Scientist: How does a binder hold a site where leucines lie among charged side chains and exposed backbone groups? That is the problem posed by this DNA-binding helix-turn-helix protein from Enterobacterales.

The target sequence is: MWISHLLTLCKIIIKEGIMIPKRLKYARISNGYTQEQLAELVGIQGANSSSRLSSYEVGRTEPPFSLVVKIANLLDYPEYYFYTIDDDLASDLLEMHRNRTNPTKNKFYSSVIEEKKLSKKVDEAKRLAIEIIDCLNK

The starting nanobody, numbered sequentially along its chain, is: QVQLQESGGGLVQAGGSLRLSCAVSGIAVSDAQMYWYRQAPGKQRELVAIINRGGIPFYADSAKGRFTISRDNTKNTVYLQMDNLKPEDTAVYYCNAKYQGQRYWGQGTQVTVSS

Modelled complex:
């Protein structure tokens, strides 16, 4: 249910199709790129490429989604971060993304993995206990 | 401990090719964003290519169409295939890993392109 509600919210945000300009600016600066460097790396062509990126960062124009995906991949950001209005949610989503491959820091995945391991141990213990009881009763 | 070791540099004539290797230990290369930088004498260090954790490459304009970054997860190694080399490509080439907010550098390998 919670995952279903999150997926529904993501579809609504993507359907609106309005990138949040401060997300792009924050992500670029946090990774130490100038507007010119970012434009070069993601393939924004032409003599005014840094001006086009500046226009996206102030919200004057809307970048194509394919470009936002390239930027997200370059910066190691989730693409949905750039479409998340709520600052606290955006920060949480970014942290989840950064920790997704580190099971000790990703408490969601660590908890699921540990629960599955415990469940398997409990099931084996139950099976062994039944075998002992059956042996004693004949 | 994360360690990077570049190899494959050398002297080559203009129009030639070289493949640089960056052997990585201490982390899996698929968990890091991997970079190639270069620094020519008297110039600032410049970015050449990136391969992200998902294996997607990005190139500086100086490298586009001539250089190819790639990764072999089983050998834990990153490569830079350099084709159609020019004297302007002469530099020390550095491998760099960004892992969990930290950057790790190799010692560099010299590439010299004669005219």

Colleague: It has to cover the greasy surface while giving polar groups partners. At the start, binder Leu47 and Ile50 rest against target Leu41, while binder Arg53 pairs with target Asp76. All structures and binding effects here are computed predictions, not laboratory measurements. Each round is compared with the parent, the best design so far.

Scientist: What comes of changing binder Tyr35 to Met, Tyr59 to Trp and Lys98 to Tyr?

Colleague: Predicted affinity decreases. In the parent, Lys98 hydrogen-bonds to target Asn31, and the two tyrosines only graze the target. The variant has no reliable placement, and the three effects cannot be separated.

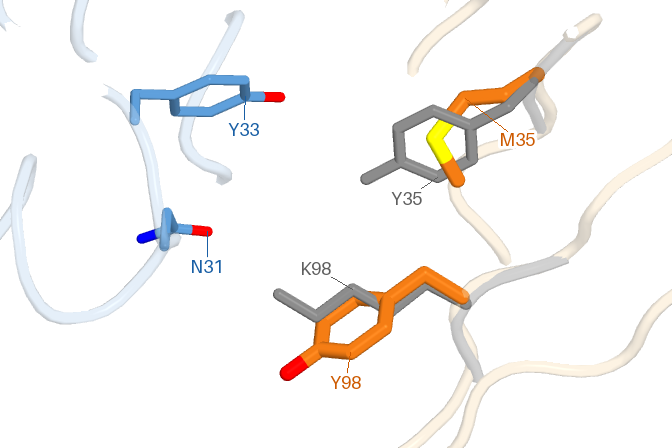
Lys98 to Tyr and Tyr35 to Met are overlaid on the parent's pose, with old side chains gray, new ones orange, and target Asn31 and Tyr33 blue. These views use one predicted model apiece and draw its polar contacts as dashes; some don't hold up in repeat predictions, and the text doesn't count them.

Scientist: And Tyr59 to Met alone?

Colleague: It is expected to hurt. This CDR2 tyrosine merely brushes target Glu40 and Leu41, yet methionine leaves the pose uncertain. Such faint contacts don't explain the loss.

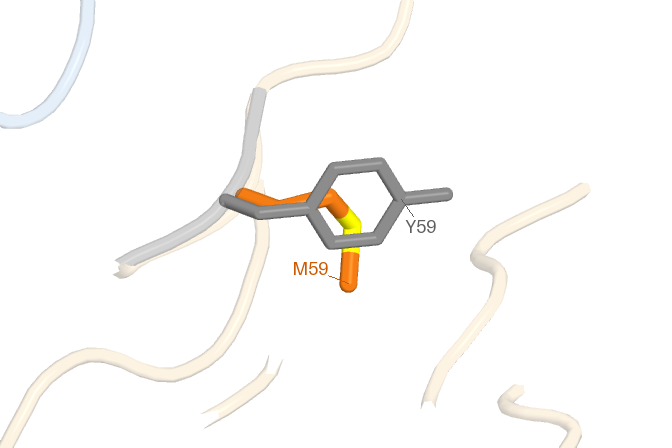
Tyr59 to Met is shown, with no target residue close enough to draw.

Scientist: What about its neighbor, Phe58 to Val?

Colleague: Predicted affinity decreases. The ring lies against target Asn73 and Leu74, and with valine no dependable pose emerges. A short side chain probably cannot cover the same surface.

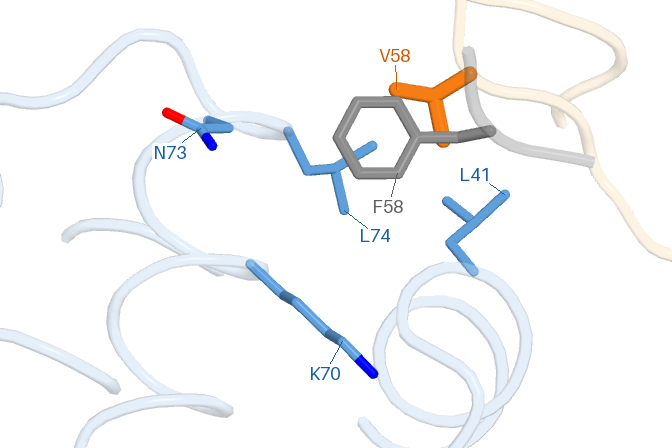
Phe58 to Val appears beside target Leu41, Lys70, Asn73 and Leu74.

Scientist: How do Asp31 to Glu, Tyr35 to His and Tyr59 to Gly fare?

Colleague: Together they are expected to hurt. All three original residues barely reach the target, and the variant's placement is unclear, so the contacts offer no explanation.

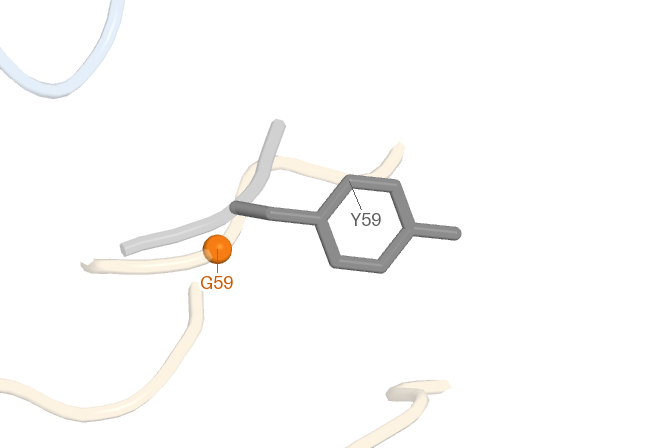
Tyr59 to Gly is shown without any target residue in drawing range.

Scientist: Suppose we take Gln33 to Leu, Tyr35 to Phe and Phe58 to Tyr?

Colleague: Predicted affinity decreases, and the pose becomes doubtful. Leucine's side chain cannot replace the hydrogen bond from Gln33 to the backbone of target Leu74, and Tyr58 brings a hydroxyl to a packed surface. Either could matter, as could the change at 35.

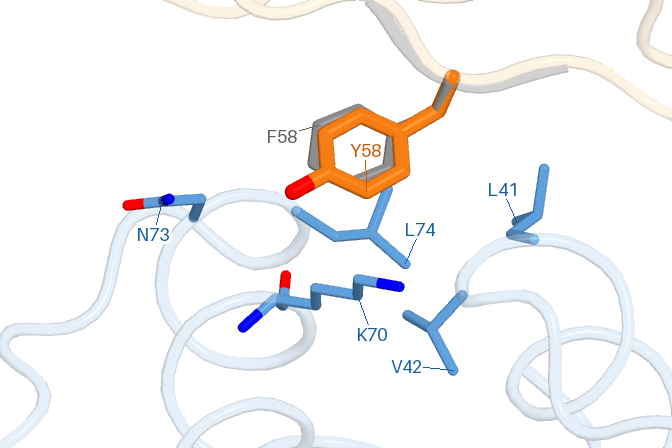
Phe58 to Tyr is overlaid on the parent's pose near target Leu41, Asn73 and Leu74.

Scientist: What of Asp31 to Glu, Ile50 to Thr and Tyr59 to Trp?

Colleague: Predicted affinity is about unchanged, so the parent stays. Thr50 gives up isoleucine's packing against target Leu41, and binder Lys64 loses its hydrogen bond to the backbone of target Glu40. Glu31 and Trp59 remain marginal, so it is unclear why those losses cost so little.

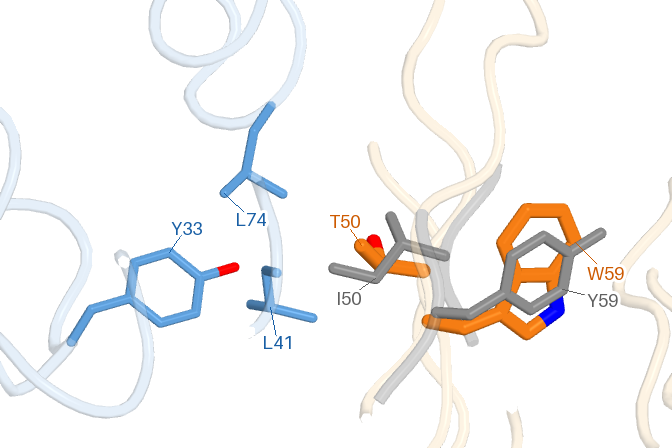
Ile50 to Thr and Tyr59 to Trp appear with target Tyr33, Leu41 and Leu74.

Scientist: In CDR3, what does Gln100 to Asp do?

Colleague: Predicted affinity increases, and this becomes the parent. Glutamine only skims target Asn102, whereas aspartate forms a salt bridge with target Lys105. Offering that loop lysine an opposite charge is the likely benefit.

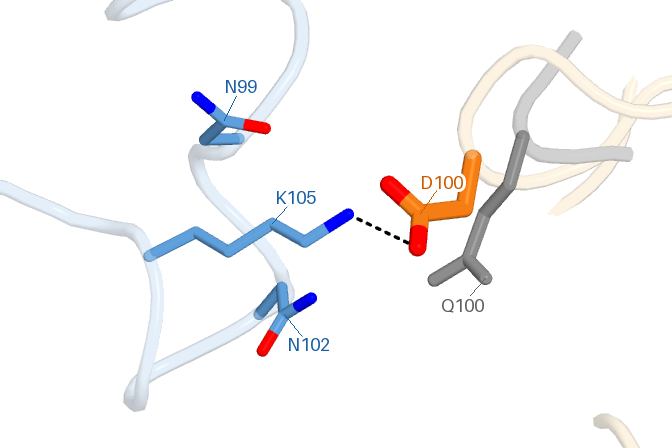
Gln100 to Asp is drawn with target Asn99, Asn102 and Lys105.

Scientist: On that parent, how about Asn52 to Ser with Tyr59 to Phe?

Colleague: Predicted affinity holds roughly steady, and neither is kept. Asn52 hydrogen-bonds to the backbone of target Asn73; serine also bonds to that residue and nestles against it, apparently an even trade. Phe59 stays peripheral, while binder Phe58 gains contact with target Leu41 and Lys70.

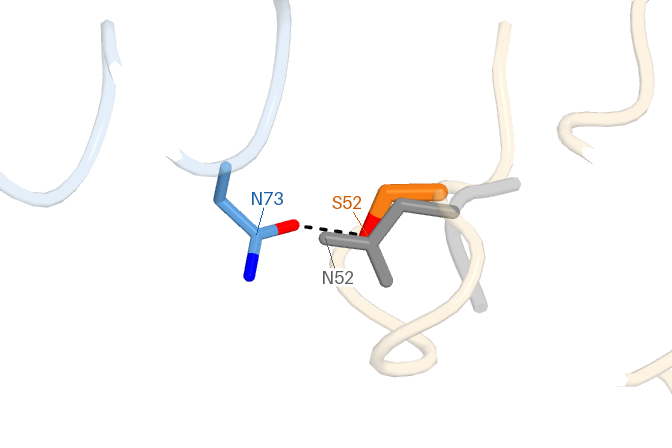
Asn52 to Ser is shown next to target Asn73.

Scientist: And Arg53 to Leu with Phe58 to Thr?

Colleague: Predicted affinity decreases sharply, with no trustworthy pose. Although close to the like charge of target Arg100, binder Arg53 forms a salt bridge with target Asp76 and a hydrogen bond with target His97. Leucine's side chain can make neither, and the ring at 58 goes too, so both CDR2 changes may contribute.

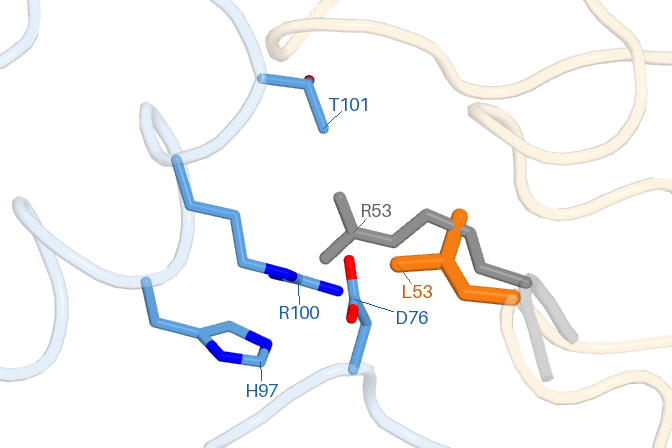
Arg53 to Leu is overlaid on the parent's pose among target Asp76, His97, Arg100 and Thr101.

Scientist: What follows from Tyr35 to Val, Tyr59 to Phe and Tyr99 to Leu?

Colleague: This round is expected to hurt. Positions 35 and 99 lose their light contacts with target Tyr33 and Thr101, respectively. Binder Asp100 also exchanges its salt bridge to target Lys105 for a hydrogen bond to target Thr101, so the cost may be indirect.

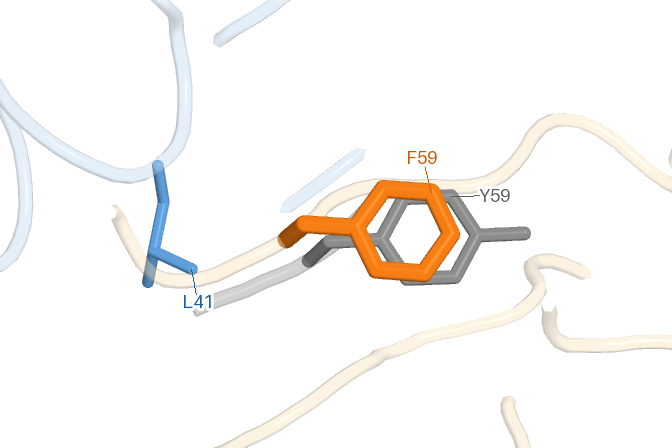
Tyr59 to Phe appears near target Leu41.

Scientist: How does Phe58 to Leu with Lys98 to Asn compare?

Colleague: It brings a large decrease in predicted affinity, and the binder cannot be placed reliably. Leucine is hydrophobic but lacks the flat face that meets target Asn73 and Leu74. That fits the valine result, though replacing Lys98, the partner of target Asn31, may also count.

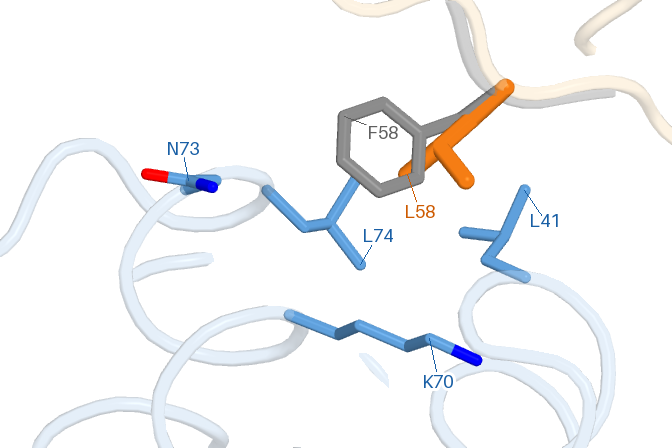
Phe58 to Leu is overlaid on the parent's pose by target Leu41, Lys70, Asn73 and Leu74.

Scientist: What about Arg53 to Tyr and Phe58 to Ser?

Colleague: They are expected to hurt badly, and the pose is unresolved. Tyrosine offers target Asp76 no positive charge, and serine offers target Leu74 little to pack against. This pair doesn't tell us which matters more.

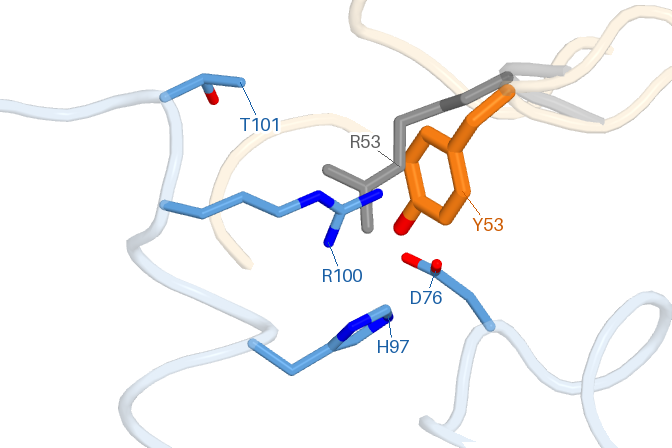
Arg53 to Tyr is overlaid on the parent's pose with target Asp76, His97, Arg100 and Thr101.

Scientist: And Ala28 to Leu, Asp31 to Trp and Tyr59 to Phe?

Colleague: Predicted affinity increases, and all three carry forward. In CDR1, Asp31 hardly reaches target Thr101, while the broad tryptophan ring lies against it. Leu28 makes no lasting contact and Phe59 stays marginal, so Trp31 is a plausible contributor, though it isn't tested alone.

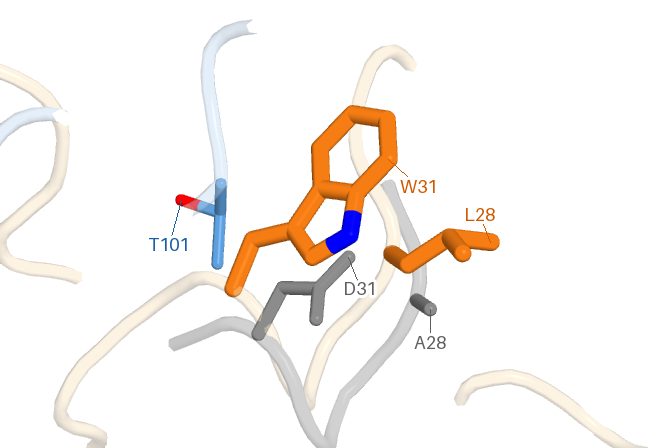
Asp31 to Trp and Ala28 to Leu are drawn with target Thr101.

Scientist: What happens with Gln33 to Phe and Tyr99 to Phe?

Colleague: The pair is expected to help, and both join the parent. Phe33 trades a hydrogen bond to the target backbone for packing against target Leu74 and Asp76. Phe99 settles on target Pro103 and Thr104, where tyrosine had no steady contact, and binder Asp100 gains a hydrogen bond to target Asn102.

These gains seem to outweigh the losses: binder Trp31 stops packing against target Thr101, and binder Arg53 and Lys98 lose hydrogen bonds to target His97 and Asn31, respectively.

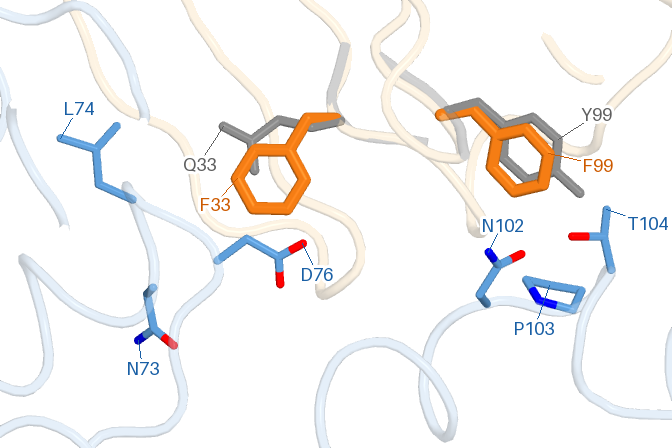
Gln33 to Phe and Tyr99 to Phe are shown near target Leu74, Asp76, Pro103 and Thr104, with the old binder laid onto the new pose.

Scientist: How about Ile56 to Pro, Phe59 to Leu and Phe99 to Leu?

Colleague: Predicted affinity decreases steeply, leaving no convincing pose. Ile56 had rested on target Asn73, and Phe99 on target Pro103 and Thr104. Proline may distort CDR2 and leucine may cover the target loop poorly, but no single substitution can be blamed.

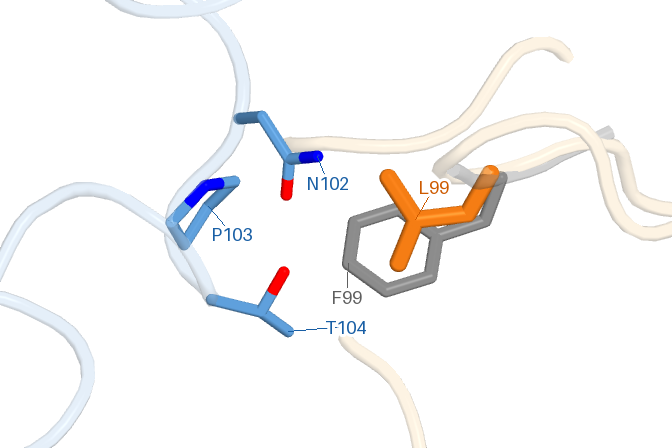
Phe99 to Leu is overlaid on the parent's pose beside target Asn102, Pro103 and Thr104.

Scientist: And Arg53 to Ile by itself?

Colleague: That is expected to hurt greatly. Arginine pairs with target Asp76 and both bonds to and leans on target Thr101; isoleucine just grazes target Arg100. Binder Trp31 and Phe99 also lose their packing against target Pro103, and binder Asp100 its bond to target Asn102. Arg53 therefore appears to steady the surrounding interface.

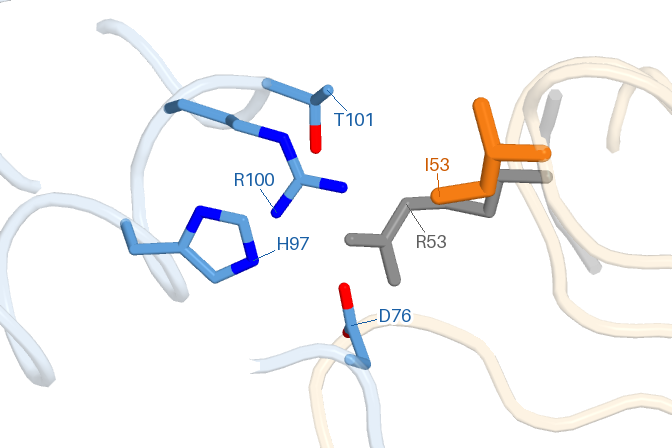
Arg53 to Ile appears with target Asp76, His97, Arg100 and Thr101.

Scientist: Which design comes out best overall?

Colleague: The one carrying Leu28, Trp31, Phe33, Phe59, Phe99 and Asp100, whose predicted affinity is far above the start's, with a confidently modelled interface.

Its sequence is: QVQLQESGGGLVQAGGSLRLSCAVSGILVSWAFMYWYRQAPGKQRELVAIINRGGIPFFADSAKGRFTISRDNTKNTVYLQMDNLKPEDTAVYYCNAKFDGQRYWGQGTQVTVSS

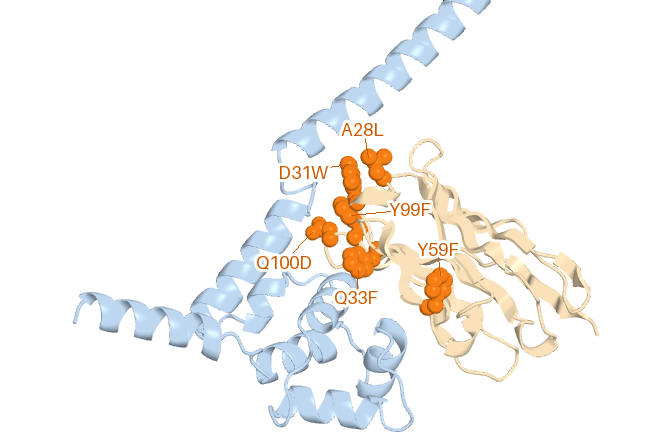
The whole final complex shows the target in pale blue and the binder in pale orange, with side chains that differ from the start as orange spheres.

Scientist: So what does this target want from a binder?

Colleague: The predictions most clearly favor arginine at binder position 53, facing target Asp76, and phenylalanine at 58, covering target Leu41, Asn73 and Leu74. Aspartate is favored at 100, although its partner shifts from target Lys105 to Asn102. With evidence only from combinations, they also favor aromatic rings at 31 and 99 against the target's Pro103 loop, and at 33 against target Leu74 and Asp76.

Around these, the best design keeps binder Leu47 and Ile50 on target Leu41, binder Asn52 and Ile56 at target Asn73, and binder Asp61 and Lys64 at target Glu40, though 50 and 52 tolerate some change. The predictions argue against removing the charge at 53, shrinking the ring at 58, or making 59 nonaromatic, even though that residue scarcely meets the target.